Target, eukaryotic translation initiation factor 5B: MKAEVAQELKSALSSIRLQERGVFVQASTLGSLEALLEFLRTSSIPYSGIRIGPVVKRDVMKASVMLEHDSQYAVILAFDVKIERDAQDMADHMGVKIFHAN

Starting nanobody (both chains numbered sequentially): QVQLVESGGGLVQAGGSLRLSCAASGFTFSNSYMAWYRQAPGKEREWVAAIRWKSGPTKYADSVKGRFTISRDNAKNTVYLQMNSLKPEDTAVYYCYVYKSEDYWGQGTQVTVSA

Backbone model:
Amino acid sequence: MKAEVAQELKSALSSIRLQERGVFVQASTLGSLEALLEFLRTSSIPYSGIRIGPVVKRDVMKASVMLEHDSQYAVILAFDVKIERDAQDMADHMGVKIFHAN
Amino acid sequence: QVQLVESGGGLVQAGGSLRLSCAASGFTFSNSYMAWYRQAPGKEREWVAAIRWKSGPTKYADSVKGRFTISRDNAKNTVYLQMNSLKPEDTAVYYCYVYKSEDYWGQGTQVTVSA
């Protein structure tokens, strides 16, 4: 049961097409993530990474790759998720912007 | 296996200069986010400066901007902190830091700035 639900979530996430360059998007649920991605797609905002869960330092490091490619995309869009204090600090120190909304 | 070894600390008069070094091993140095932190007695450890990949930007805490310069030598796997115009409030143990899936810290080097 739990293993089947986890596999279905993994399959759904892996089917989402990502761009080489774009913002990083995090949300608390698959539904809210998909809604946000649809909004970004209709607004012509590319996204290069997605995750369900709170913003941690590893997420900031992943988003920071855009600093070397297209700094306008060194961004994490975080919807209805907690941002760990050390992740926020690292983002500020590196120049990664986190936009937080609920 | 990640190792960070600081050196170059010491006693210096206010207005003086010191250069700290951090020799790094056990990871791919050229693609790392590295930083210097410091901790004065009775205070929390605070961020001082950061440097990313050789071409990435450097950033500094407001308290040290214009006086300190972080740099790296990828051939020597070494990060430096050039500290100029030192003030007594710069007195602290200085730590080298790298993030590689988790936090890694050096042993620290003492910097003491006398009035």

All structures and binding outcomes here are computed predictions, and none comes from an experiment.

## Variant 1: W53F+Y97K

The starting nanobody is the template. Its W53, in CDR2, packs against target E68, while Y97, in CDR3, grazes target K57 and M90. Predicted affinity for the W53F+Y97K variant goes down. No reliable pose emerges. A lysine near target K57 may be repelled, though the smaller ring at 53 could also contribute.

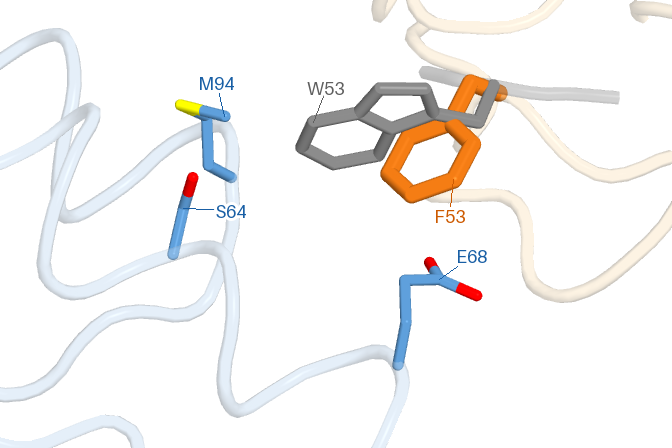
W53F near target S64, E68 and M94, with the old side chain gray, the new one orange and target residues blue. Only one of the repeated predictions is pictured each time, with dashes for its possible hydrogen bonds; the description keeps to bonds found in a majority of the models.

## Variant 2: Y33F+Y97E

Y33, in CDR1, rests against target M61, M90 and M94, and Y97 lies at the edge of target K57 and M90. In this model, Y33F+Y97E appears to leave the binder much worse at binding. Its placement is uncertain. Both charges have now fared poorly at 97, suggesting that the tyrosine itself matters, although the lost Y33 hydroxyl remains a suspect.

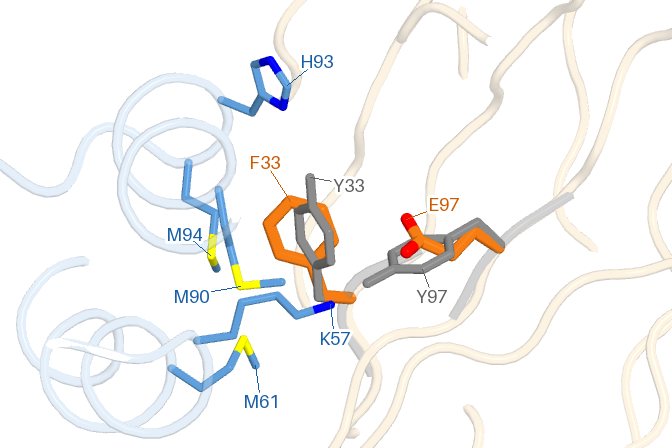
Y33F+Y97E laid onto the template's pose, with target K57, M61, M90, H93 and M94.

## Variant 3: K59H+K100D

K59, in CDR2, lies against target H93, M94 and G95. K100, in CDR3, has no lasting contact. Basically, K59H+K100D pushes predicted binding upward, and it becomes the template. H59 packs on target H93 and M94 and hydrogen-bonds to the H93 backbone, while Y97 gains a hydrogen bond to target K57. D100 makes no steady contact, but shedding positive charge may suit a surface bearing K57 and R58.

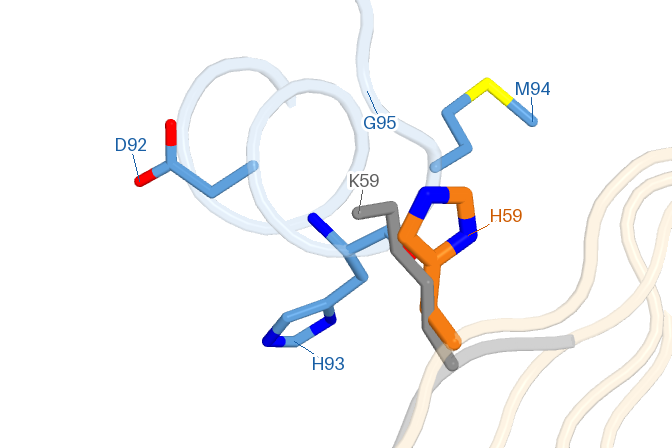
K59H beside target D92, H93, M94 and G95.

## Variant 4: W53K+Y99I

W53 leans on target E68, and Y99, in CDR3, spreads across target K57, R58, M61 and M90. The computed effect of W53K+Y99I on binding is strongly unfavorable. The model cannot place the binder confidently. Isoleucine probably cannot cover what the tyrosine ring does, but its effect is inseparable from that of W53K.

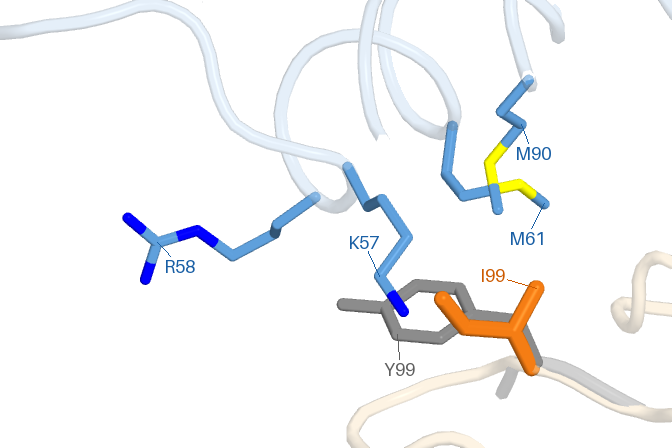
Y99I laid onto the template's pose, with target K57, R58, M61 and M90.

## Variant 5: P57F+S101D

Neither P57 in CDR2 nor S101 in CDR3 keeps steady contact with the target. Predicted affinity for the P57F+S101D variant goes up, making it the new template. D101 forms a salt bridge with target R58, and F57 brushes target L67 and E68. Binder R52 gains packing on target M61 and binder S55 a hydrogen bond to E68, while H59 loses its hold on H93. Charge pairing and added nonpolar contact may both help.

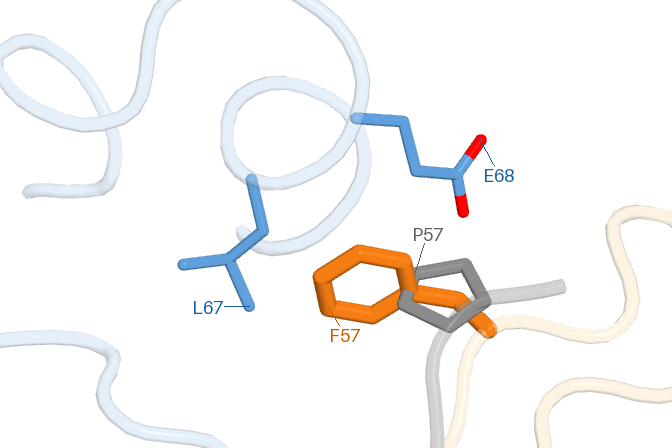
P57F near target L67 and E68, with the old binder laid onto the new pose.

## Variant 6: F29I+N31P

In CDR1, F29 has no stable target contact and N31 just reaches target M61. In this model, F29I+N31P appears to weaken binding. Neither new residue holds on to the target. So little contact is lost that the cause may lie in the loop's shape, which proline constrains and F29 typically supports.

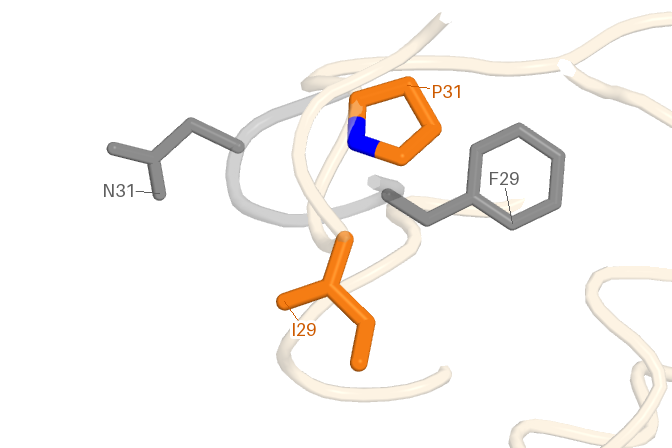
F29I+N31P with the old binder laid onto the new pose and no target residue close enough to draw.

## Variant 7: Y97W+Y99S

Y97 hydrogen-bonds to target K57, and Y99 packs against target K57, M61 and M90. Basically, Y97W+Y99S pushes predicted binding sharply downward. No dependable pose remains. Serine likely leaves the methionines uncovered, and tryptophan, though aromatic, lacks the hydroxyl of Y97.

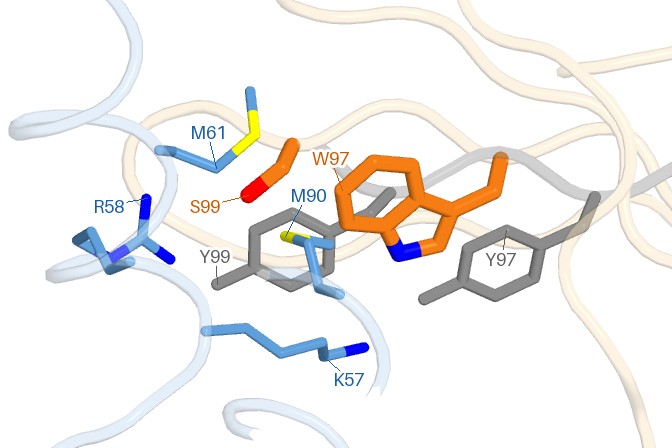
Y97W+Y99S with target K57, R58, M61 and M90.

## Variant 8: S32F+F57H

S32, in CDR1, grazes target M61, and F57 grazes target L67 and E68. The modelled effect of S32F+F57H on binding is unfavorable. Both replacements keep those light contacts and H59 regains target H93, but the R52 packing on target M61 and the S55 bond to target E68 disappear. Bulk at 32 or polarity at 57 may shift CDR2.

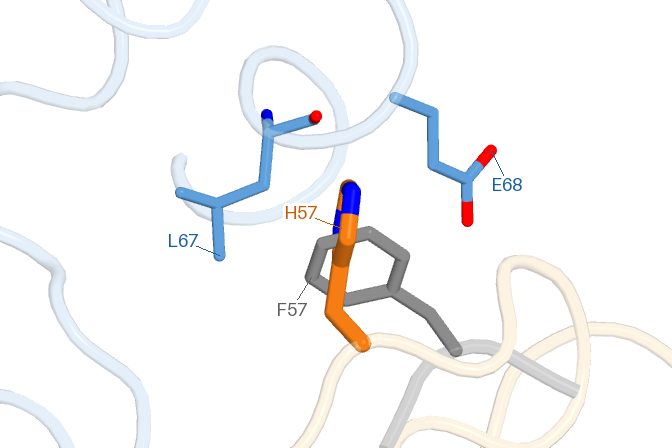
F57H beside target L67 and E68.

## Variant 9: Y99R+D101G

Y99 covers target K57, M61 and M90, while D101 pairs with target R58. Predicted affinity for the Y99R+D101G variant goes down steeply. The binder has no trustworthy pose. Adding a positive charge and removing a negative one plausibly sets CDR3 against the target's basic residues, besides costing it a ring.

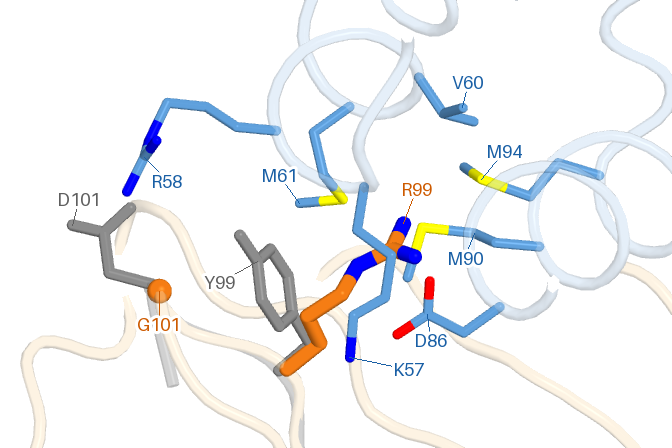
Y99R+D101G laid onto the template's pose, with target residues including K57, R58, M61 and M90.

## Variant 10: N31D+H59K

N31 lightly touches target M61. H59 packs on target M94 and hydrogen-bonds to its backbone. In this model, N31D+H59K appears to leave binding about the same, and the template stays. D31 still grazes M61, and K59 keeps the packing without the hydrogen bond. That bond seems dispensable, unless D31 compensates.

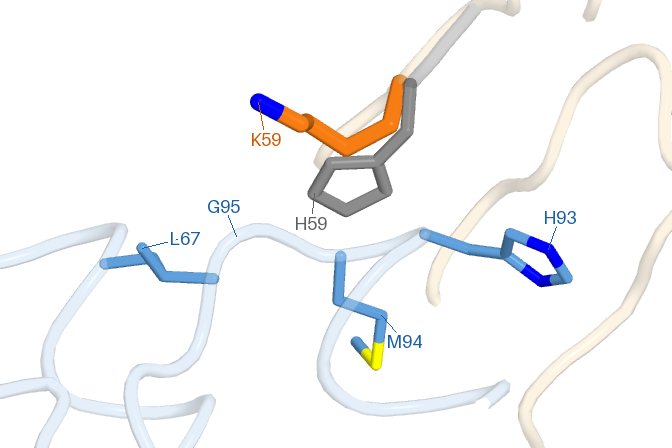
H59K with target L67, H93, M94 and G95.

## Variant 11: H59K+D101S

H59 sits on target M94, and D101 makes its salt bridge to target R58. Basically, H59K+D101S pushes predicted binding downward. K59 packs on target H93 and M94 and bonds to the D92 backbone, but S101 only skims R58. Binder R52 trades packing on target M61 for a bond to the S64 backbone. Since H59K was tolerated alongside N31D, losing the acid at 101 is the likelier cause.

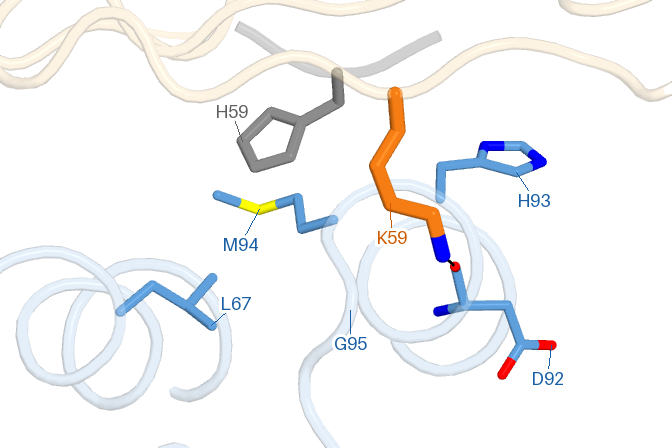
H59K with target L67, D92, H93, M94 and G95.

## Variant 12: S32A+W53L

S32 brushes target M61, and W53 no longer has a steady contact in this template. The computed effect of S32A+W53L on binding is favorable, so both mutations carry forward. A32 still brushes M61, and L53 stays clear of the target. The contacts do not explain the gain.

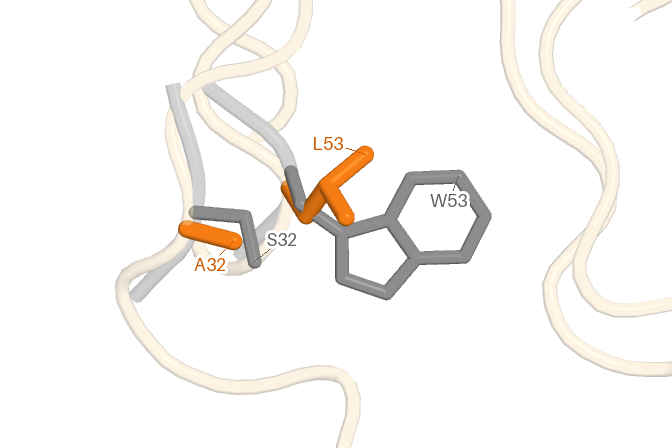
S32A+W53L, with no target residue close enough to draw.

## Variant 13: N31L+R52K

N31 grazes target M61. R52, in CDR2, packs on target M61 and M94 and hydrogen-bonds to S64 and the M61 backbone. Predicted affinity for the N31L+R52K variant goes down. K52 keeps S64 and M94 and gains a salt bridge to target E68, which binder S55 now packs against, but it loses M61. L31 touches as lightly as before. Lysine probably cannot replace arginine's broad, multiply bonding tip.

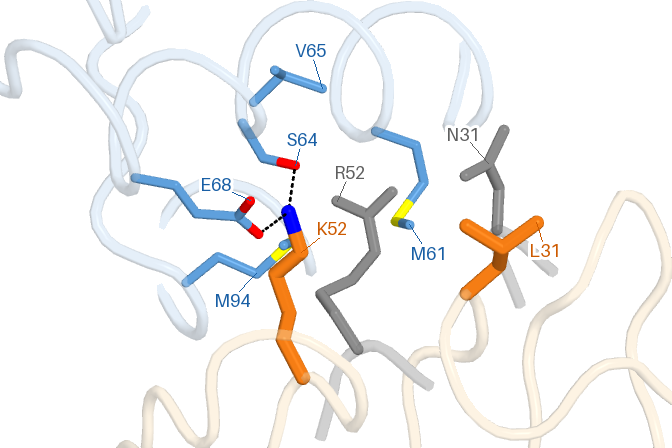
N31L+R52K with target M61, S64, V65, E68 and M94.

## Variant 14: Y97K+D101F

Y97 bonds to target K57, while D101 now only brushes target R58. In this model, Y97K+D101F appears to weaken binding greatly. The pose is unresolved. Again CDR3 loses a tyrosine and turns more positive beside two basic target residues, a likely mismatch.

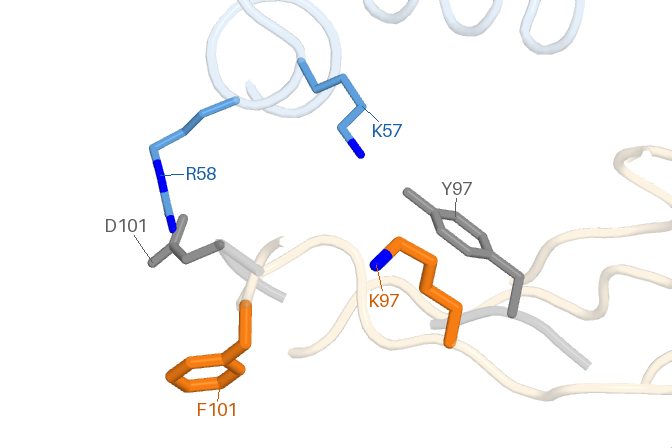
Y97K+D101F with target K57 and R58.

## Variant 15: R52Y+Y97Q

R52 engages target M61, S64 and M94, and Y97 bonds to target K57. Basically, R52Y+Y97Q pushes predicted binding far downward. No convincing pose is found. Glutamine can hydrogen-bond but has no ring, and tyrosine cannot reproduce arginine's bonding, so either could be responsible.

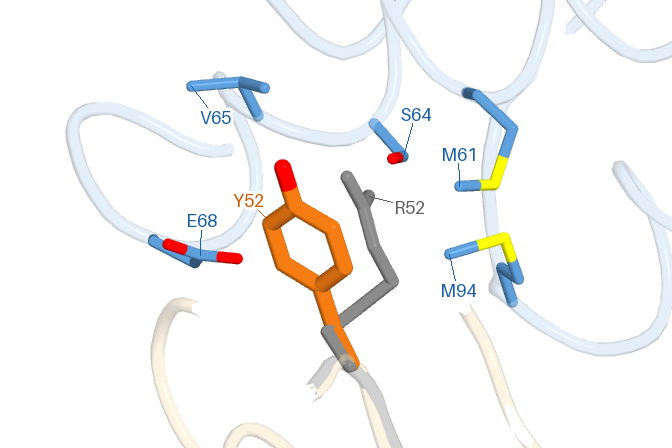
R52Y laid onto the template's pose, with target M61, S64, V65, E68 and M94.

## Variant 16: R52F+Y99F

R52 bonds to target S64 and the M61 backbone. Y99 packs on target K57, M61 and M90 and now also bonds to the R58 backbone. The modelled effect of R52F+Y99F on binding is strongly unfavorable. F52 packs on target M61, S64 and M94, and F99 keeps the tyrosine's packing, but those hydrogen bonds vanish and binder F57 loses target E68. Packing alone seems insufficient.

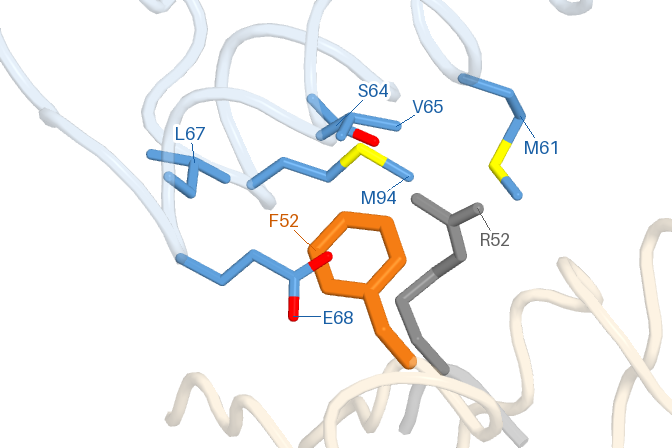
R52F with target M61, S64, V65, L67, E68 and M94.

## What the predictions favor

The best design is variant 12, carrying S32A+W53L+P57F+K59H+K100D+S101D. It has a confidently modelled interface and is predicted to bind far better than the start.

Final sequence: QVQLVESGGGLVQAGGSLRLSCAASGFTFSNAYMAWYRQAPGKEREWVAAIRLKSGFTHYADSVKGRFTISRDNAKNTVYLQMNSLKPEDTAVYYCYVYDDEDYWGQGTQVTVSA

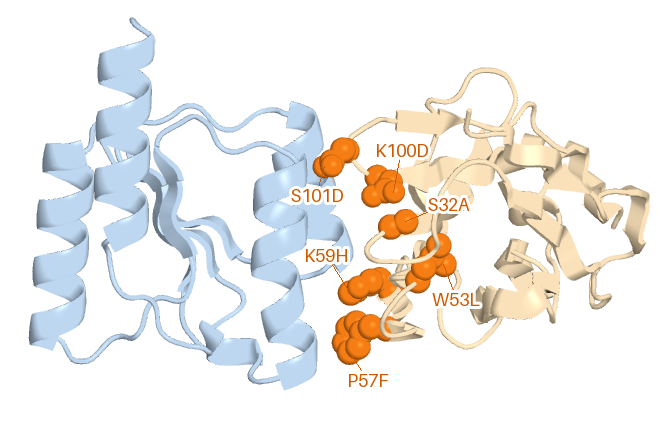
The final complex, with the target pale blue, the binder pale orange and the mutated side chains as orange spheres.

The predictions favor covering the target's helical patch of M61, M90 and M94 with side chains that both pack and hydrogen-bond. Binder Y33 lies across these methionines, Y99 adds packing and a bond to the target R58 backbone, and R52 bonds to target S64 and the M61 backbone. Around them, binder F57 packs on target L67 and E68, S55 bonds to E68, and framework W47 rests on target H93. Position 59 meets target M94 and seems to accept histidine or lysine.

Near target K57 and R58, the model prefers tyrosine and acidic residues in CDR3. Binder Y97 hydrogen-bonds to K57, D103 forms a salt bridge with it, and aspartate appears useful at 101, though its salt bridge does not persist.

The changes to avoid are added positive charge in CDR3 and replacement of R52, Y97 or Y99, which always accompanies weaker predicted binding. Because every variant pairs two mutations, these preferences for single positions remain inferences.